# A nanobody against the terminase small subunit

The surface our nanobody covers is mostly helical, with hydrophobic side chains set among charged ones. It belongs to the terminase small subunit, or possibly one domain of it. Everything you will hear about structure and binding comes from prediction rather than measurement.

Here is the target: MSLTVKQEIFVQRLIEGYSQREAYKFAYDCDNMKDETIDTRASRLLKECKVSARYEELKNELKQKMFYTVEKANEDLEWIKNKAKEDIEYRGIKQANATTYLGAVKQQIDLNGITIKEAKEDIDNVIKFEIVGAKNE

And here is the starting nanobody: QVQLVESGGGLVQAGDSLRLSCAASGRTDDIYVMGWFRQAPGKERERVASILWKGDDTDYADSVKGRFTISRDNAKRTLYLQMNTLKPEDTAVYYCAAEAFLSKDYWGQGTQVTVSS

Computed backbone of the complex, before any changes:
């Protein structure tokens, strides 16, 4: 049921956003291989039953972590929103507690896609951000 | 965070055996592969052996096959390297390393192994 060390490295690099060619190069010695041969071997490797199953498993784990992060952000916003509300109830409306409250509400509206300009790419573009491994720095 | 602490290094003679240990602490549940690397003076760091953390497979550099054995004890969260038939060219600082899901790499501080003739 388990992969080889090299197979595991291959799928992990794919999850990090590397191409099939680059992921294969991380895992296997390709010193005398043409790029086309590497591409063919990488494609065949990914189609092996155990490898494809592991890859799908890791994709689900990645999605859970990203979904959990959005959910955590909502929890944090709700927390600070409620703290500001409590302060308003005790001291009345002040610049600081009103700004905090309204700011948290605005961020929740944006996060949950209530605005007209809904998320076109950010919610499902997990490959695009810091996890992808394609660095712009 | 994961912390890795190596032990078991020292000065030995050619032909001797030595066992290195690496204690892993912290959040180890995302680790998928661990291994040993070494770096001799004036040389680049090289992989010595790797082992799946959740699985059975191991992989060795050609220079150590048949002489070195990587193993683990998950209950103790410890990685081992048994080094048999040591040669002077095995002299290096040996590092324990772990890779975790989503590109987190962890390294120990290293332990010196010196093999005299």
């Amino acid at each position: 049921m388990s992969l080889t060390v090299k197979q595991e490295i291959f799928v992990q690099r794919l999850i990090e956003g590397y191409s099939q060619r680059e992921a294969y190069k991380f895992a296997y010695d390709c010193d005398n291989m043409k790029d086309e041969t590497i591409d063919t071997r990488a494609s065949r490797l990914l189609k092996e039953c155990k490898v494809s199953a592991r890859y799908e498993e890791l994709k689900n784990e990645l999605k859970q972590k990203m979904f959990y992060t959005v959910e955590k952000a909502n929890e944090d916003l709700e927390w600070i929103k409620n703290k500001a509300k409590e302060d308003i109830e005790y001291r009345g409306i002040k610049q600081a507690n009103a700004t905090t409250y309204l700011g948290a509400v605005k961020q929740q509206i944006d996060l949950n896609g209530i605005t007209i300009k809904e998320a076109k790419e950010d919610i499902d573009n997990v490959i695009k951000f810091e996890i992808v491994g394609a660095k712009n720095e | 965070q994961v912390q890795l602490v190596e032990s078991g290094g020292g000065l030995v003679q050619a032909g001797d055996s030595l066992r290195l240990s690496c204690a892993a602490s912290g959040r180890t549940d995302d680790i998928y592969v661990m291994g040993w690397f070494r770096q001799a003076p004036g040389k680049e760091r090289e992989r010595v052996a790797s082992i799946l953390w959740k699985g059975d497979d191991t992989d060795y550099a050609d220079s150590v096959k048949g002489r070195f054995t990587i193993s683990r004890d998950n209950a103790k969260r410890t990685l081992y390297l048994q080094m048999n038939t040591l040669k002077p060219e095995d002299t290096a600082v040996y590092y324990c390393a772990a890779e975790a899901f989503l590109s987190k790499d962890y390294w120990g501080q290293g332990t010196q192994v010196t093999v005299s003739s």

We number each chain sequentially, without an antibody scheme. At the outset, the binder's CDR2 lies over target T4, V5, K6 and E8. CDR1 reaches E8, Q12, R13 and K65, while CDR3 meets R13, I15, E16 and the stretch from L58 to K65. Each variant is compared with the parent sequence, meaning the best design so far.

## 1. T58Y

Here's my read on T58Y: probably a large gain in affinity. This CDR2 position only grazes target V5, as threonine or as tyrosine. The pose shifts, and binder S103 loses its hydrogen bonds and packing with target E16. Those contacts do not explain the gain. This variant becomes the parent sequence.

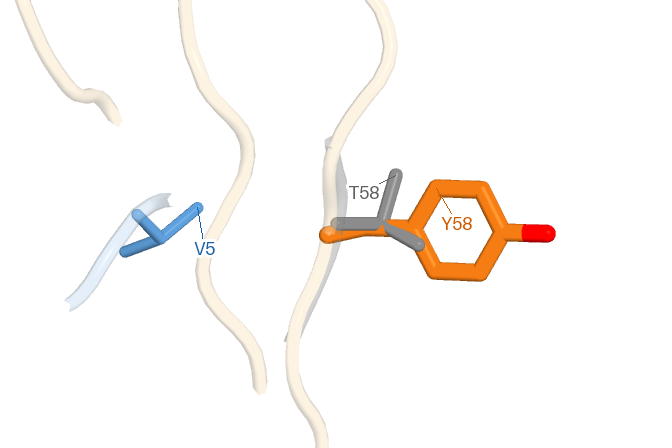
T58Y beside target V5, with the old side chain gray, the new one orange and target residues blue. In every panel, a dashed line is a polar contact in that particular model; a bond that most other predictions lack is treated as absent in the text.

## 2. D59N

If D59N is introduced, the predicted verdict is severe impairment. In CDR2, D59 forms a salt bridge with target K6, and with asparagine the model cannot place the binder reliably. Asparagine keeps roughly the same shape but drops the charge, so I infer that the charge matters. We keep D59.

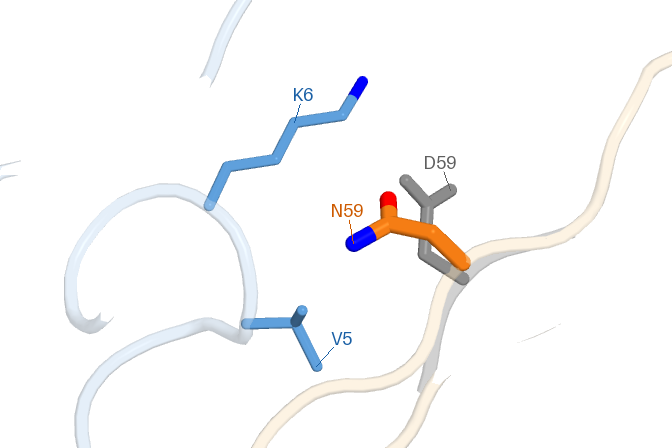
D59N near target V5 and K6, with the variant laid onto the earlier pose.

## 3. S50A/I51F

S50A/I51F: a better binder, by prediction. Both CDR2 positions merely brush target V5, before and after. What changes is binder D59, which now rests against target V5 and K6. The edits may help the loop settle, though we cannot credit either separately. Both go into the parent sequence.

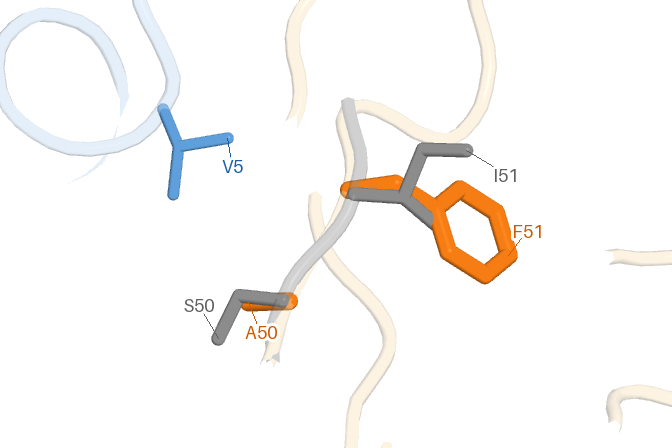
S50A/I51F with target V5.

## 4. Y32R

The Y32R variant's modelled binding falls far short of the parent's. In CDR1, Y32 lies against target E8, I9 and Q12 and hydrogen-bonds to R13. Arginine keeps Q12 and finds a salt bridge with E61, but brings its positive charge near target R54 and K65. Binder V33 trades V5 for E8 and I9, L102 leaves I15, and R47 gains a hydrogen bond to the backbone of target A27. Losing the ring's packing probably hurts, perhaps compounded by repulsion. Tyrosine stays.

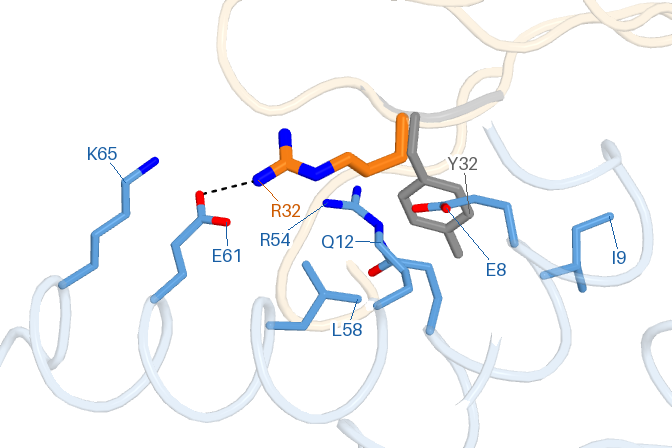
Y32R among target E8, I9, Q12, R54, E61 and K65.

## 5. G55Q/F101H

Expected affinity after G55Q/F101H: sharply reduced. G55, in CDR2, hardly reaches target S2, whereas F101, in CDR3, nestles among I15, L58, E61, L62 and K65. The variant has no dependable docked arrangement. A more polar ring may suit that largely hydrophobic patch poorly, but replacing a flexible glycine could also strain CDR2. Neither edit is kept.

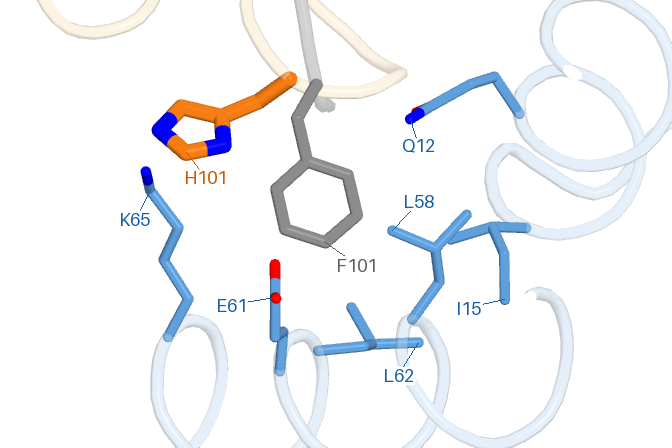
F101H near target I15, L58, E61, L62 and K65, with the variant laid onto the earlier pose.

## 6. E99M

The E99M variant may well bind more tightly than the parent, the model says. In CDR3, E99 gives up its salt bridge with target R13, and methionine leans on I9 instead. Binder Y32 also loses its hydrogen bond to R13. In return, binder V33 reaches I9, and framework R47 hydrogen-bonds to the backbone of target F26 and A27. Covering I9 with nonpolar side chains plausibly outweighs the lost polar contacts. M99 joins the parent sequence.

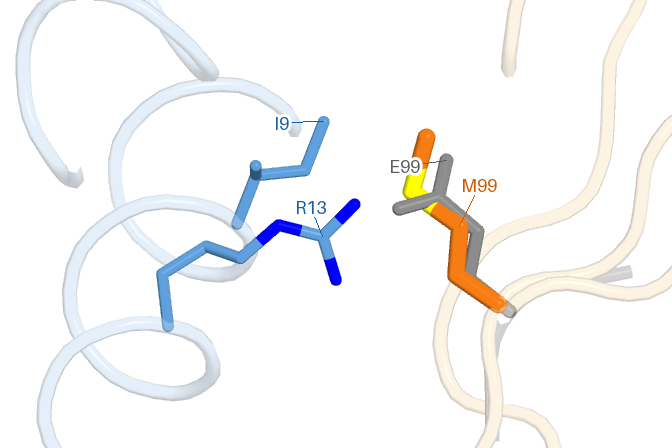
E99M with target I9 and R13.

## 7. D29S/L102M

My read on D29S/L102M is probably no real difference in affinity. Position 29, in CDR1, makes no lasting contact either way. In CDR3, L102 touches target L62, and the longer methionine adds I15 and E16. That wider reach brings no evident benefit, and the parent stands.

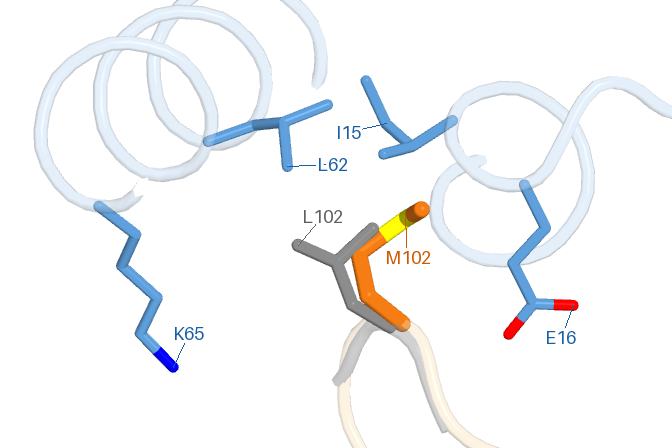
L102M with target I15, E16, L62 and K65.

## 8. Y32G

Introduce Y32G, and the computed verdict is heavy impairment. Glycine has no side chain to cover target E8, I9 and Q12 as tyrosine does. Binder V33 picks up E8, and M99 picks up E8 and Q12, but apparently they cannot replace the ring. Since no positive charge is added here, lost packing seems sufficient to do the damage. We keep Y32.

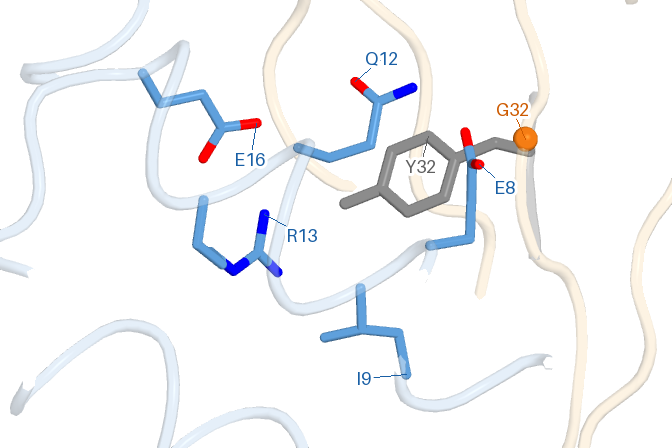
Y32G with target E8, I9, Q12, R13 and E16.

## 9. L102M

L102M by itself: essentially no change in predicted binding. Methionine again keeps target L62 and extends to I15 and E16. Its extra flexibility may offset the extra contact; in any case, touching more residues need not make a better design. Leucine stays.

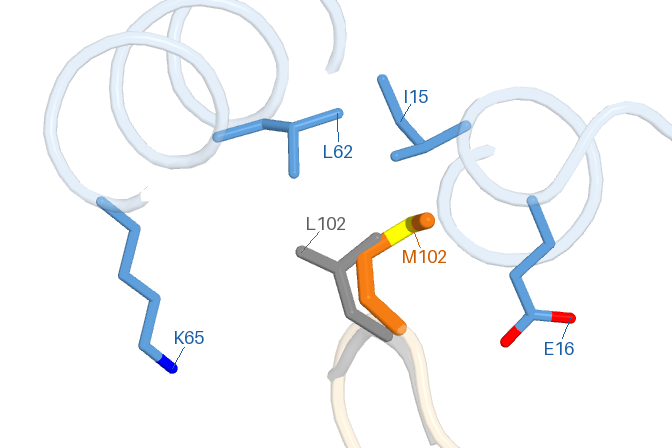
L102M beside target I15, E16, L62 and K65.

## 10. I31T/L102M

The I31T/L102M variant's predicted binding roughly parallels the parent's. Methionine makes the same contacts as before, and neither isoleucine nor threonine at CDR1 position 31 holds onto the target. With L102M neutral alone, I31T looks neutral too. We adopt neither.

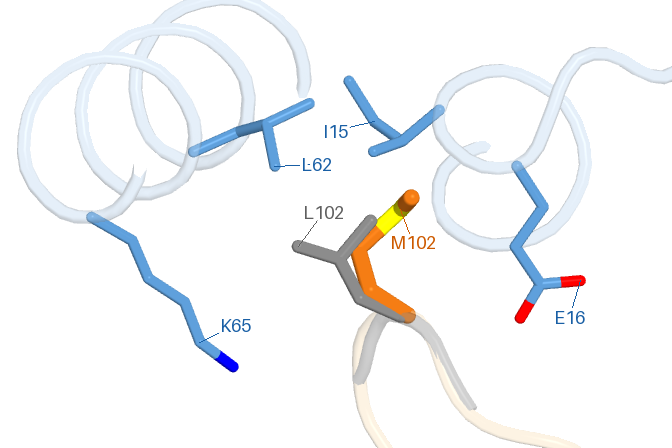
L102M against target I15, E16, L62 and K65.

## 11. L52A/D57H

Modelled affinity after L52A/D57H: reduced. In CDR2, L52 covers target V5 and E8, while alanine retains only V5. D57 sits against T4 and V5 and hydrogen-bonds to the V5 backbone. Histidine instead lies along S2, L3 and T4, hydrogen-bonding to S2. Binder A50 gains V5, but binder K54 approaches the likewise positive target R54, and binder R47 loses its bond to F26. A looser hold around V5 and E8 may be responsible, though we cannot divide the blame. Both edits are dropped.

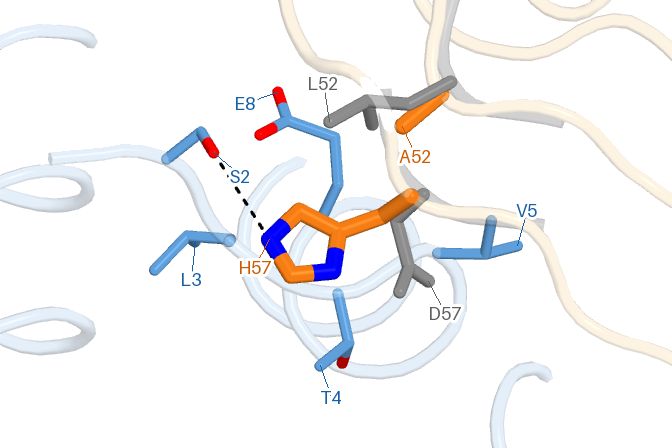
L52A/D57H with target S2, L3, T4, V5 and E8.

## 12. K54R

Taken alone, K54R is expected to bind about as tightly as the parent. This CDR2 edit preserves the positive charge, and neither side chain engages the target consistently, so there is little to change. Lysine remains.

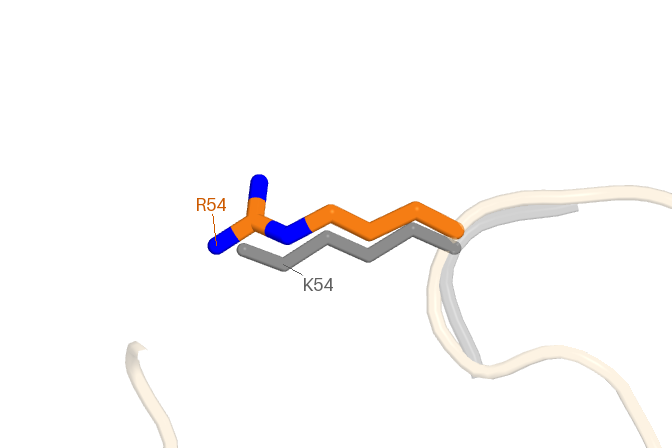
K54R, with no target residue close enough to draw.

## 13. F101L

Here's my read on F101L: probably a large loss in affinity. Phenylalanine fits against target L58, E61, L62 and K65, but leucine only skims Q12, I15, E16 and L62. Hydrophobicity alone seems insufficient; the patch appears to need the ring's broad, flat face. We keep F101.

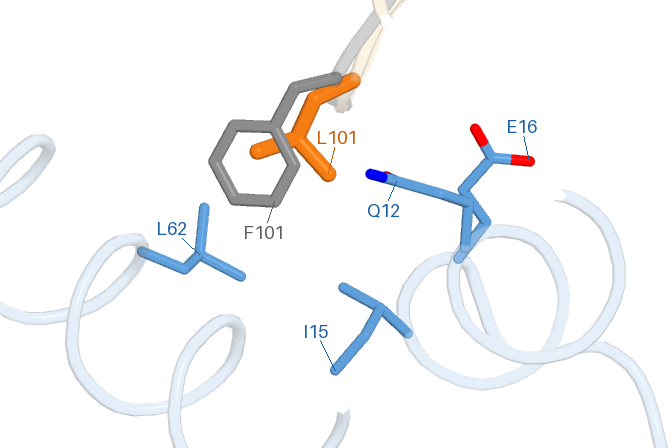
F101L near target Q12, I15, E16 and L62, with the old binder laid onto the new pose.

## 14. V33Y

With V33Y introduced, the forecast for binding is severe impairment. In CDR1, V33 tucks against target V5 and I9, and with tyrosine no trustworthy pose emerges. My inference is that a snug spot for valine has no room for a bulky ring. Valine stays.

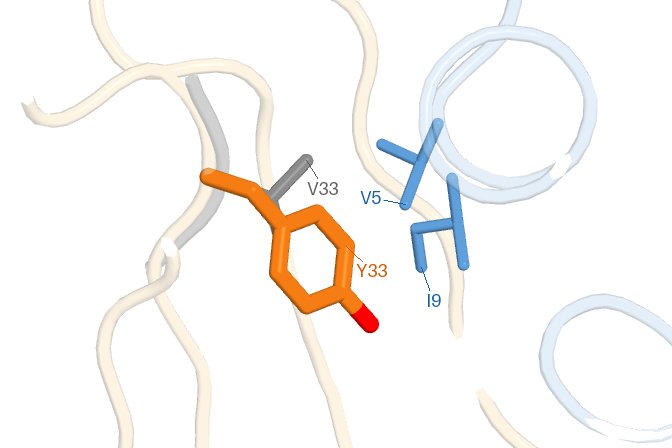
V33Y near target V5 and I9, with the variant laid onto the earlier pose.

## 15. F101M

F101M: a worse binder, in the prediction. Phenylalanine's seat on target L58, E61, L62 and K65 gives way to glancing contact with Q12, E16 and L58. The backbone of binder L102, and both backbone and side chain of S103, now hydrogen-bond to target E16. That may explain why methionine costs less than leucine, but the ring remains preferable and we retain it.

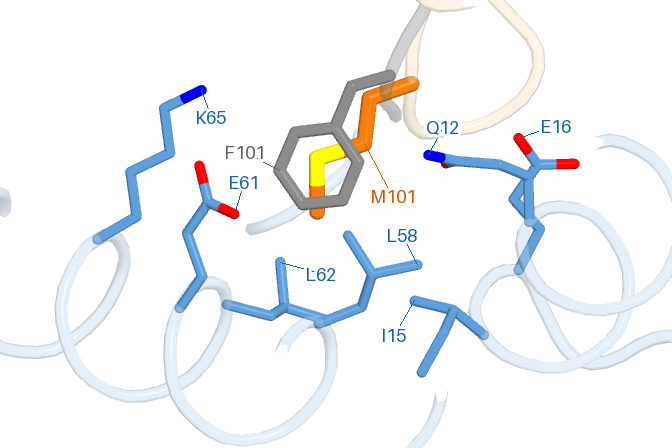
F101M among target Q12, E16, L58, E61, L62 and K65.

## 16. Y58T

The Y58T variant's computed binding is about level with the parent's. Either residue just grazes target V5. Notice that this reverses our first edit without reversing its large predicted gain. Later edits may have made the tyrosine dispensable, but the contacts do not tell us. The parent keeps Y58.

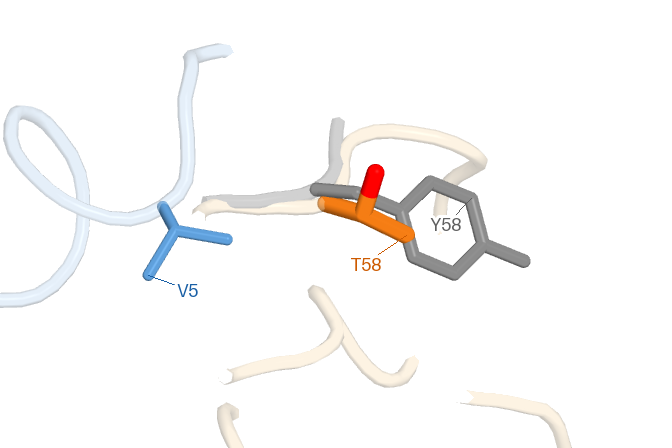
Y58T beside target V5, with the old binder laid onto the new pose.

## 17. D59G/M99E

Predicted affinity after D59G/M99E: greatly reduced. Glycine abandons the salt bridge and packing with target K6, leaving only a faint touch on V5. Glutamate at 99 trades I9 for its old salt bridge with R13. Binder D30 loses its salt bridge with target K65, and binder R47 loses its bond to A27 and nears the positive R13. The result agrees with the earlier single edits at 59 and 99, without telling us each one's share. The parent is unchanged.

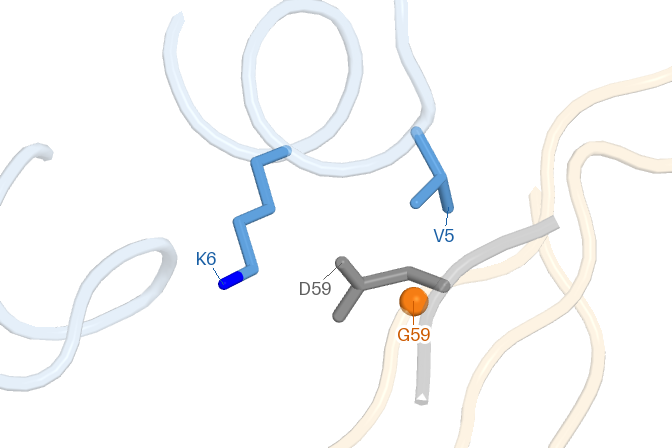
D59G with target V5 and K6.

## 18. L102F/D105N

The L102F/D105N variant may well bind far less tightly than the parent, according to the model. Phenylalanine at 102 touches target L62, just as leucine does. In CDR3, D105 forms a salt bridge with target R13, which asparagine scarcely reaches. Binder V33 also loses I9, and F101 loses E61. The missing charge is a plausible cause, but the larger ring could also disturb the loop. Neither edit is kept.

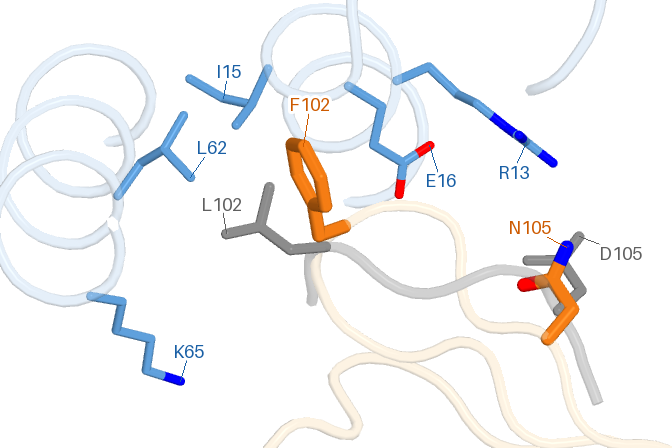
L102F/D105N with target R13, I15, E16, L62 and K65.

## What this target wants

Our best design carries S50A/I51F/T58Y/E99M. It has a confidently modelled interface and is predicted to bind far better than the start.

Here is its sequence: QVQLVESGGGLVQAGDSLRLSCAASGRTDDIYVMGWFRQAPGKERERVAAFLWKGDDYDYADSVKGRFTISRDNAKRTLYLQMNTLKPEDTAVYYCAAMAFLSKDYWGQGTQVTVSS

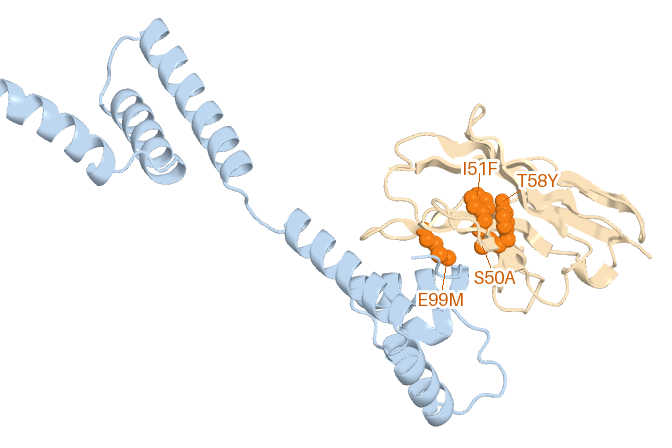
The final complex, with the target pale blue, the binder pale orange and side chains that differ from the start as orange spheres.

The predictions favor aromatic rings at two binder positions: Y32 over target E8, I9 and Q12, and F101 against L58, E61, L62 and K65. Between them, they favor a compact V33 on target V5 and I9, and a nonpolar M99 on I9.

They also favor acidic residues facing the target's basic ones. The evidence is clearest for D59 with K6; D105 with R13 is changed only alongside another edit, and D30 with K65 is never edited. Binder L52 and D57 are best kept together around target V5, and framework R47 adds hydrogen bonds to the target backbone at F26 and A27. Position 102 accepts leucine or methionine, and the edits tried at 29, 31 and 54 make little difference.

What the predictions discourage is replacing either ring with the side chains tried here, crowding position 33, or removing the charge at 59. And judge a new salt bridge by what it displaces: at both 32 and 99, the side chain that covers target I9 comes out ahead.